Mutating a minibinder against a STAS/SEC14 domain-containing protein

The target is a STAS/SEC14 domain-containing protein from Archangiaceae.

Target sequence: MNPISDIQEDDSLWPLLIVRFVGEPTTPQAEAHLQRMETVLERGERYVALFDSSGVTGMGLAEQRHLQAAWMRKHDARLRELRLGATYVMHSPVFWLTVNVVLSLKPSPSPYFITTKMDEAAEWAAKRLDEDGQEAAARRVREQFRLLPGRKTGTG

Starting binder sequence: MTREEKADELSDFMDEIIDLAEEKGPGKTKLTIKIGNKDLSMYNDGKEVIELFEVFKKLVKEFEKEN

Backbone model:
Amino acid sequence: MNPISDIQEDDSLWPLLIVRFVGEPTTPQAEAHLQRMETVLERGERYVALFDSSGVTGMGLAEQRHLQAAWMRKHDARLRELRLGATYVMHSPVFWLTVNVVLSLKPSPSPYFITTKMDEAAEWAAKRLDEDGQEAAARRVREQFRLLPGRKTGTG
Amino acid sequence: MTREEKADELSDFMDEIIDLAEEKGPGKTKLTIKIGNKDLSMYNDGKEVIELFEVFKKLVKEFEKEN
Repeated sequence: MNPISDIQEDDSLWPLLIVRFVGEPTTPQAEAHLQRMETVLERGERYVALFDSSGVTGMGLAEQRHLQAAWMRKHDARLRELRLGATYVMHSPVFWLTVNVVLSLKPSPSPYFITTKMDEAAEWAAKRLDEDGQEAAARRVREQFRLLPGRKTGTG
Repeated sequence: MTREEKADELSDFMDEIIDLAEEKGPGKTKLTIKIGNKDLSMYNDGKEVIELFEVFKKLVKEFEKEN
């Protein structure tokens, strides 16, 4: 019997969407997640995605990556219109390599940023929202993650 | 075959290499590839992993030349 595994969408900070991967998600869980992401696109609002894989205990299945790729191909035009950016929090060197290869081989529908630190991902996402003119949303993200307003370590 | 389909096949190939590398366990040989502006690497000593990685590098270079 598997311990806890899941893919969870958290829109409490919309237009920041946080997607959390826990354990080793199953293919049915990945399919359900993608169906819920169709509903996200149907909102018709610009957003930033933050994919949090810090709770993953194993490499994802190639089958699930194929489902994700097919889904992104199907929705390419909407993603280019609505997704301001995608940021990824990853601790596994193998996941880091896999995701970087995939994202390097295909045109991404949006800017992306891969990091091992949640606060870096959150700040990157908030910056995408600022650049889109959504300053109140960016402020809520920074407050939730206790980030310094408008200030970065790499100021230049 | 479309460019997107070719990218999917390359990604699948990389997944197979990674699966095999996990079966072989960690290693000390650094395997490096440049894709676009990114330098990516992994470590493994498995002979089949190293050989497949070299094939992957060649296929990626051909893929990039088509653009």

All structures and outcomes described here are computed predictions, not measurements.

Problem: True or false: changing the binder's aspartate 15 to tyrosine would boost its predicted affinity for the target.

Solution: True, predicted affinity rises greatly. On the binder's first helix, Asp15 forms a salt bridge with target Arg65, whereas tyrosine lies against target Met59, Arg65, Thr98 and Val102. Covering this largely nonpolar patch with a ring probably outweighs the lost charge pairing. This design becomes the parent sequence, the base for further mutations until a better one replaces it.

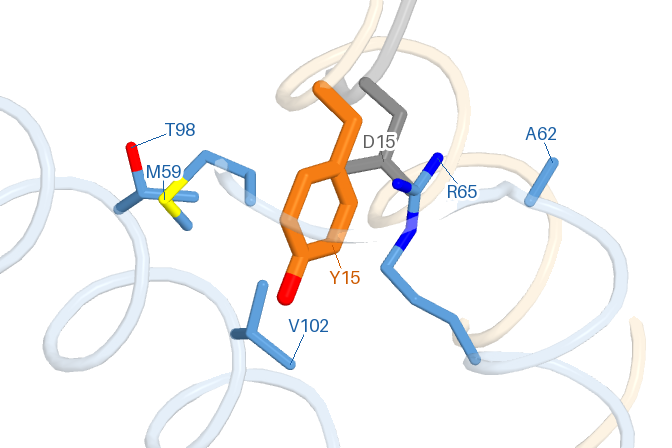
Aspartate 15 to tyrosine, with the old side chain gray, the new one orange, and target Met59, Ala62, Arg65, Thr98 and Val102 blue. The close-ups each come from a single predicted structure, whose polar contacts are dashed; the description keeps to bonds found in a majority of the models.

Problem: Before I order a binder with lysine 38 to asparagine, leucine 40 to threonine and serine 41 to valine, tell me: does binding suffer?

Solution: Yes, predicted binding suffers badly. In the parent's second strand, Lys38 hydrogen-bonds to target Asn100, Ser104 and Tyr112, while Leu40 meets target Trp96, Leu97, Asn100 and Val101. Shorter replacements may not reach these partners, but the model finds no reliable binding arrangement, and no single mutation can be blamed.

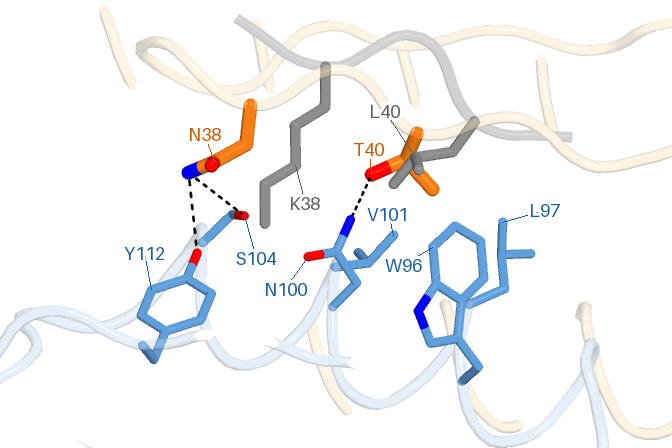
Leucine 40 to threonine and lysine 38 to asparagine, near target Trp96, Leu97, Asn100 and Tyr112.

Problem: Do serine 11 to methionine, tyrosine 15 to aspartate and leucine 40 to tryptophan give the binder a gain in affinity?

Solution: No, they sharply reduce predicted affinity. The set removes the helpful ring at binder position 15 and adds bulk beside target Val102 and Leu97. Crowding may compound the loss of the ring, though the complex is too uncertain to show it.

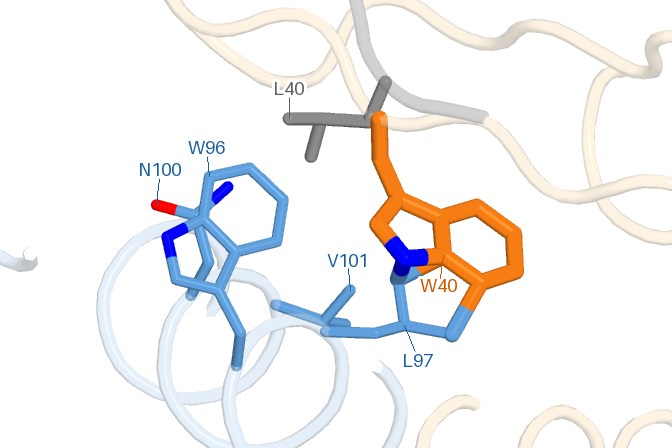
Leucine 40 to tryptophan, near target Trp96, Leu97, Asn100 and Val101.

Problem: True or false: methionine 14 to glutamine would boost the binder's affinity.

Solution: False; predicted affinity falls steeply. Binder Met14, on the first helix, rests against target Leu97, Thr98 and Val101. Glutamine loses Leu97, and binder Ser11 slips from target Val102. A polar amide probably suits this greasy surface poorly.

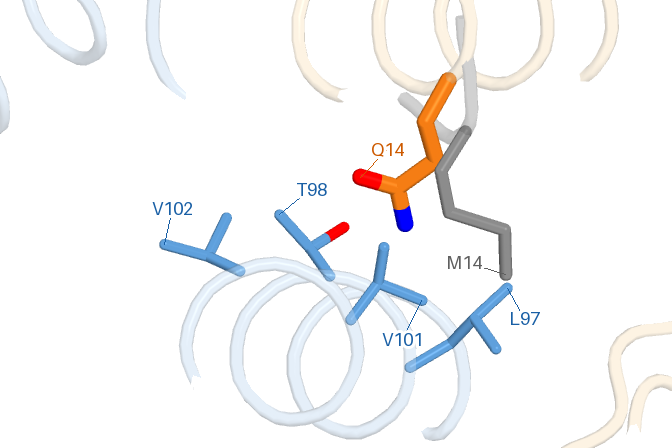
Methionine 14 to glutamine, near target Leu97, Thr98, Val101 and Val102.

Problem: Before I put isoleucine 35 to asparagine, leucine 40 to threonine and phenylalanine 56 to isoleucine on the order sheet, do they hurt binding?

Solution: Yes, modelled binding is much weaker. Binder position 35, on the first strand, trades packing against target Ser104 and Leu105 for a hydrogen bond to the target's Asn100 backbone. Binder positions 40 and 56 both lose target Val101. The combined loss of nonpolar contact is a likely cause.

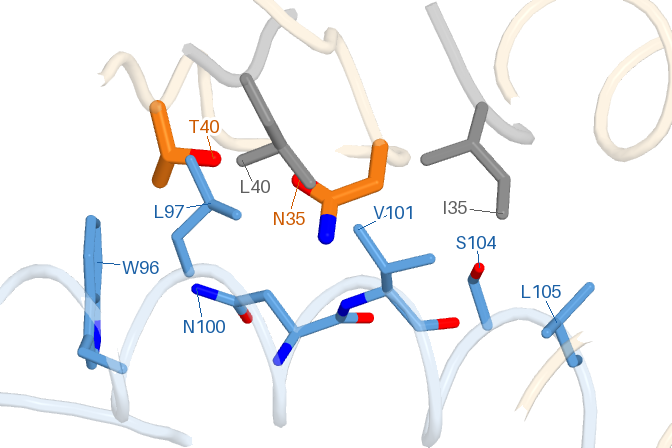
Leucine 40 to threonine and isoleucine 35 to asparagine, near target Leu97, Asn100, Val101 and Leu105.

Problem: Is serine 41 to phenylalanine a gain-of-affinity mutation?

Solution: No, it greatly reduces predicted affinity. Binder Ser41 only grazes target Leu97, and phenylalanine finds no lasting partner. The harm may be indirect: despite new contacts from the first helix, binder Ile35, Lys38 and Leu40 lose their links to target Leu105, Asn100 and Trp96, respectively.

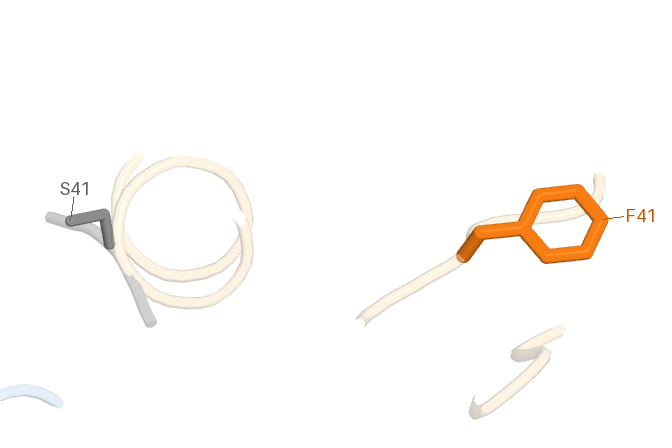
Serine 41 to phenylalanine, with the old binder superimposed on the new pose.

Problem: True or false: lysine 38 to arginine would raise the binder's affinity.

Solution: False; computed affinity goes down. Arginine keeps the hydrogen bonds to target Asn100 and Tyr112 but loses the one to Ser104. The charge is unchanged, so lysine's compact tip probably fits this polar cluster better than arginine's broad, flat one.

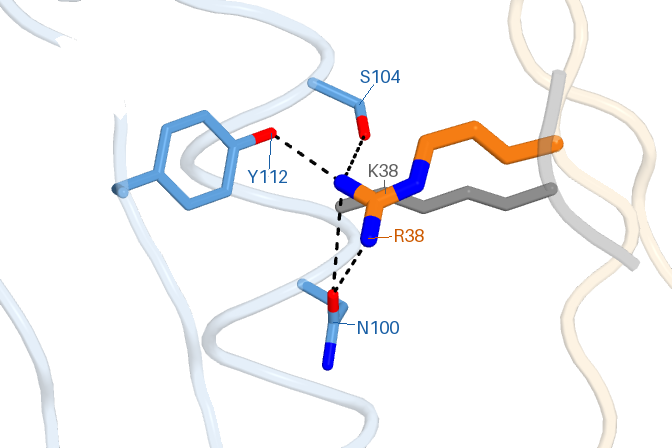
Lysine 38 to arginine, near target Asn100, Ser104 and Tyr112.

Problem: Before I order serine 11 to tyrosine, tell me: does it hurt binding?

Solution: Yes, predicted binding suffers severely. The binder's small Ser11 sits against target Val102, and with tyrosine there the binder cannot be placed reliably. The gap between the helices may be too narrow for a ring.

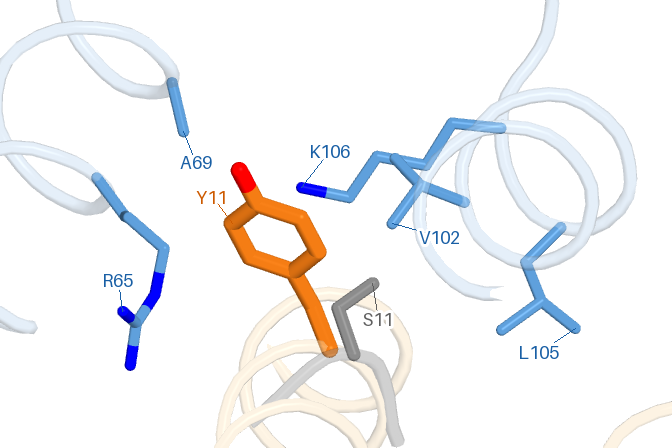
Serine 11 to tyrosine, near target Arg65, Ala69, Val102, Leu105 and Lys106.

Problem: Is serine 11 to glutamine a gain-of-affinity mutation?

Solution: No, it reduces predicted affinity. Glutamine still touches target Val102 and adds a hydrogen bond to target Lys106, but binder Tyr15 loses its contact with Val102. The longer side chain may disturb the ring's packing, costing more than the new bond returns.

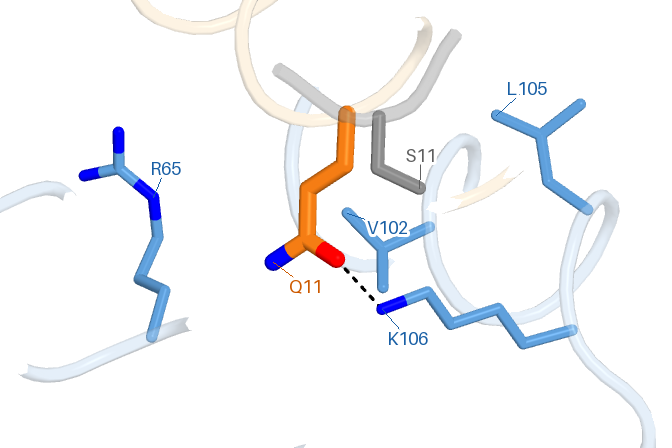
Serine 11 to glutamine, near target Arg65, Val102, Leu105 and Lys106.

Problem: True or false: phenylalanine 56 to tyrosine with phenylalanine 63 to glutamate would boost affinity.

Solution: False; expected affinity drops sharply. These phenylalanines on the binder's second helix cover target Val101 and Leu105, respectively. A hydroxyl and a negative charge are probably costly to bury there, although no dependable structure emerges and their effects cannot be separated.

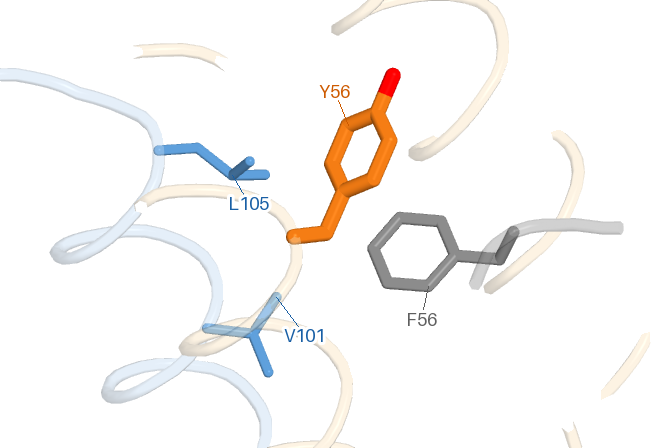
Phenylalanine 56 to tyrosine, overlaid on the parent's pose near target Val101 and Leu105.

Problem: Before I order alanine 7 to isoleucine, aspartate 12 to glycine and lysine 38 to arginine, do they hurt binding?

Solution: Yes, predicted binding is far weaker. In the parent, Ala7 touches target Leu105 and Asp12 hydrogen-bonds to target His66. The arginine is unfavorable even alone, and added bulk and a helix-loosening glycine may make matters worse. The new contacts are too uncertain to tell.

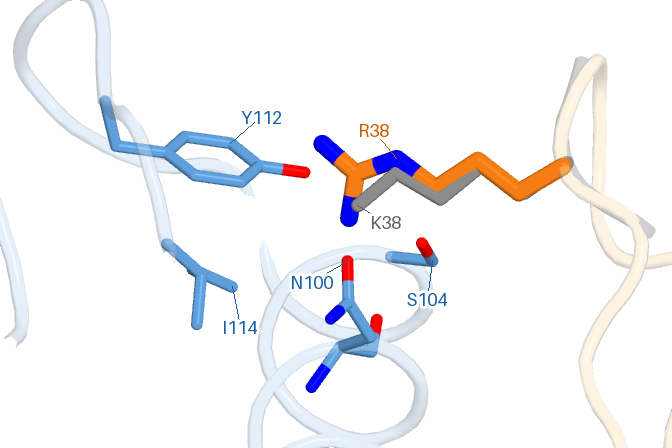
Lysine 38 to arginine, overlaid on the parent's pose near target Asn100, Ser104, Tyr112 and Ile114.

Problem: Is glutamate 4 to aspartate a gain-of-affinity mutation?

Solution: No, predicted affinity is essentially unchanged. Near the start of the binder's first helix, Glu4 only brushes target Arg73, while aspartate forms a salt bridge with it. Such a pair may add little where water competes for both charges. The parent sequence keeps Glu4.

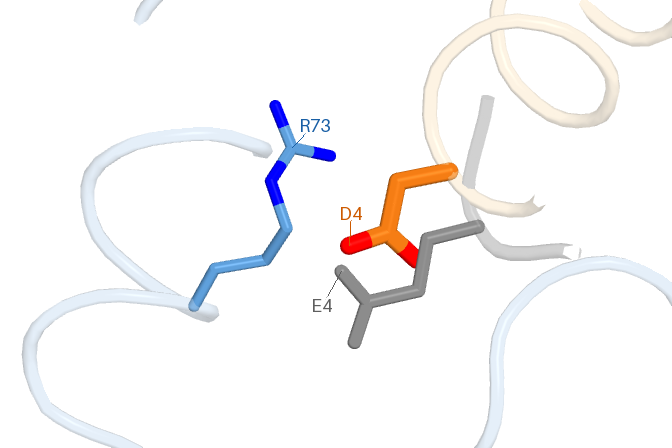
Glutamate 4 to aspartate, near target Arg73.

Problem: True or false: aspartate 8 to tryptophan, serine 11 to phenylalanine and glutamate 22 to methionine would together boost affinity.

Solution: False; modelled affinity falls a long way. Tryptophan cannot replace binder Asp8's salt bridges to target Arg73 and Lys106, and a ring at binder position 11 may again cause crowding. Binder Glu22 has little contact to lose. Without a trustworthy model of the complex, each mutation's share is unknown.

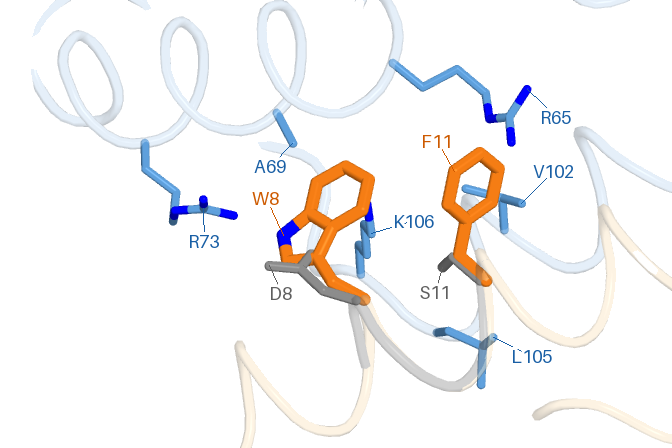
Aspartate 8 to tryptophan and serine 11 to phenylalanine, overlaid on the parent's pose near target Arg73, Val102 and Lys106.

Problem: Before lysine 38 to isoleucine goes on the order sheet, does it hurt binding?

Solution: Yes, predicted binding suffers greatly. Isoleucine's side chain cannot make lysine's hydrogen bonds to target Asn100, Ser104 and Tyr112, and it hardly reaches that cluster. This part of the target appears to need a long hydrogen-bond donor.

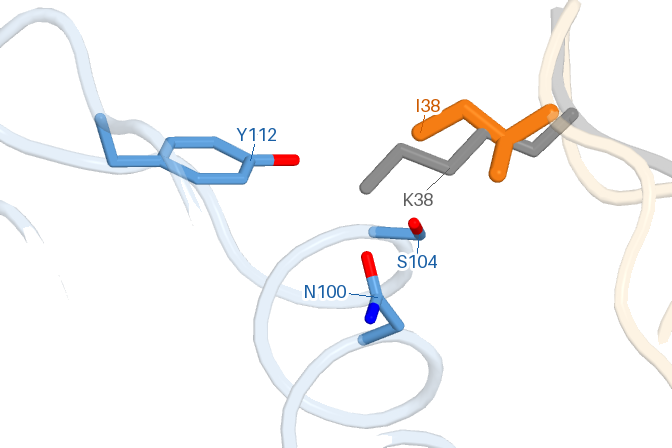
Lysine 38 to isoleucine, near target Asn100, Ser104 and Tyr112.

Problem: Are methionine 14 to isoleucine and glutamate 22 to leucine a gain-of-affinity pair?

Solution: Yes, predicted affinity improves. Binder Ile14 retains target Val101 but gives up Leu97 and Thr98. Binder Leu22 reaches target Phe95, whereas glutamate only skims target Val94. The new nonpolar contact may help, but neither mutation is tested alone. Both enter the parent sequence.

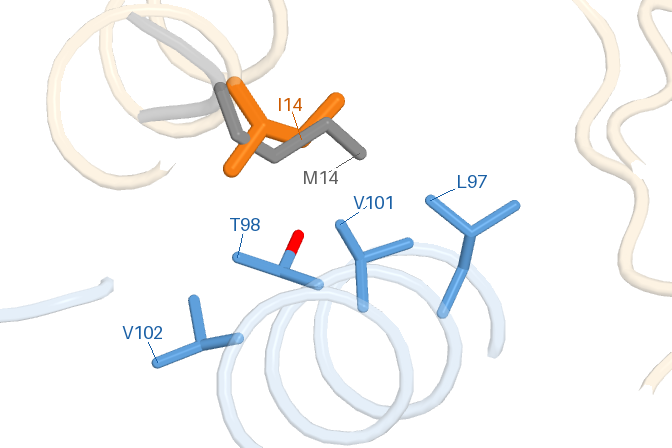
Methionine 14 to isoleucine, near target Leu97, Thr98, Val101 and Val102.

Problem: True or false: aspartate 8 to histidine with leucine 22 to tyrosine would boost affinity.

Solution: False; predicted affinity drops steeply. Binder His8 touches and hydrogen-bonds to target Lys106 but lacks aspartate's salt bridge. Binder Tyr22 leaves target Phe95 and scarcely reaches target Thr57. Either loss could contribute.

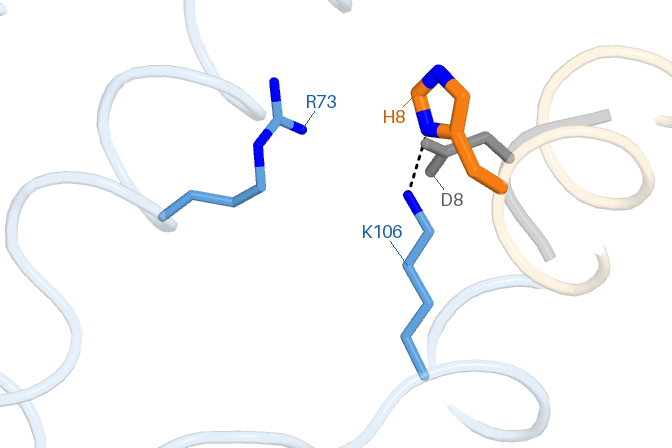
Aspartate 8 to histidine, near target Arg73 and Lys106.

Problem: Before I order serine 11 to threonine, tyrosine 15 to phenylalanine and isoleucine 18 to glycine, do they hurt binding?

Solution: No, they are predicted to help. Binder Thr11 settles against target Val102, which the parent's serine only grazes, and binder Phe15 keeps all of tyrosine's partners. Binder Gly18 gives up packing against target Val94 and Thr98, yet binder Ala7, Asp12 and Ile14 gain contacts with target Lys106, Arg65 and Leu97, respectively. The mutations may jointly seat the helix better, and all pass into the parent sequence.

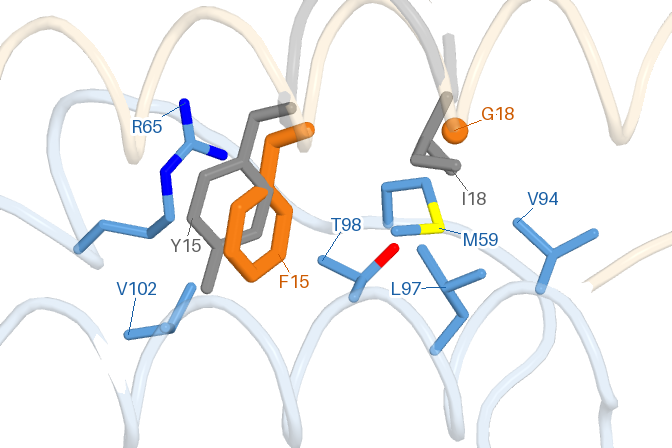
Tyrosine 15 to phenylalanine and isoleucine 18 to glycine, near target Met59, Arg65, Val94, Thr98 and Val102.

Problem: Do leucine 22 to glutamate and threonine 32 to serine bring a gain in affinity?

Solution: No, computed affinity stays about level. Binder Leu22 lies against target Met59, Val94 and Phe95; glutamate keeps Val94 and hydrogen-bonds to target Ser92, perhaps an even trade. Binder position 32, on the first strand, has no stable target contact either way. The parent sequence is retained.

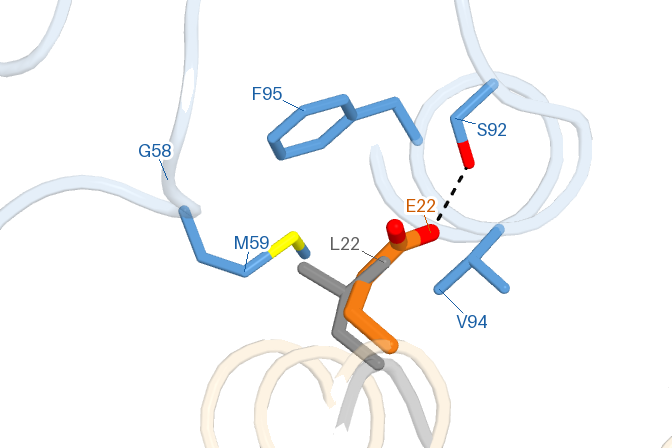
Leucine 22 to glutamate, near target Met59, Ser92, Val94 and Phe95.

Problem: True or false: aspartate 19 to glycine with lysine 38 to isoleucine would boost affinity.

Solution: False; predicted affinity is much lower. In the parent, Asp19 touches target Met59 and Lys38 hydrogen-bonds to target Asn100, Ser104 and Tyr112. The new design has no well-defined placement. Losing the lysine, already damaging alone, could explain the result, leaving glycine's role unclear.

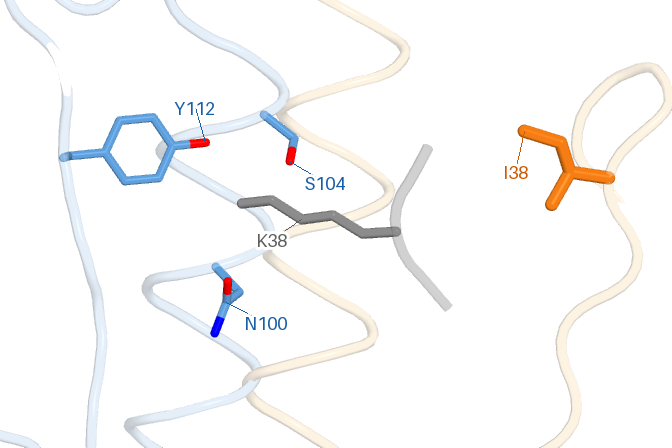
Lysine 38 to isoleucine, overlaid on the parent's pose near target Asn100, Ser104 and Tyr112.

The best design overall carries serine 11 to threonine, methionine 14 to isoleucine, aspartate 15 to phenylalanine, isoleucine 18 to glycine and glutamate 22 to leucine. Its interface is modelled with confidence, and it is predicted to bind far better than the starting sequence.

Final binder sequence: MTREEKADELTDFIFEIGDLALEKGPGKTKLTIKIGNKDLSMYNDGKEVIELFEVFKKLVKEFEKEN

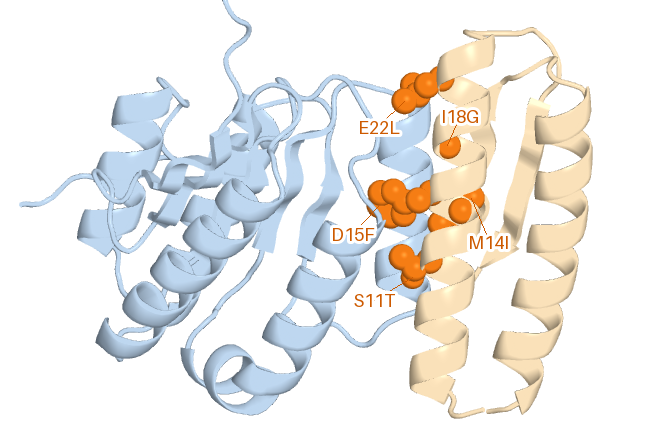
The final complex, with the target pale blue, the binder pale orange and side chains that differ from the start as orange spheres.

The predictions favor a binder that covers target Leu97, Val101 and Leu105 with nonpolar side chains, here Ile14, Ile35, Leu40, Phe56 and Phe63. The clearest individual preferences are an aromatic ring at binder position 15, against target Met59, Arg65, Thr98 and Val102, and lysine at binder position 38, hydrogen-bonding to target Asn100, Ser104 and Tyr112. Binder position 11 does best with a small residue, serine or threonine. Binder Asp8 and Asp12 complement the target's nearby positive charges, though they are changed only in combinations, and binder positions 4 and 22 appear more tolerant.

The predictions argue against bulk at binder position 11, glutamine at 14, phenylalanine at 41, replacing the lysine at 38, and polar substitutes for the side chains that cover the target's nonpolar helix face.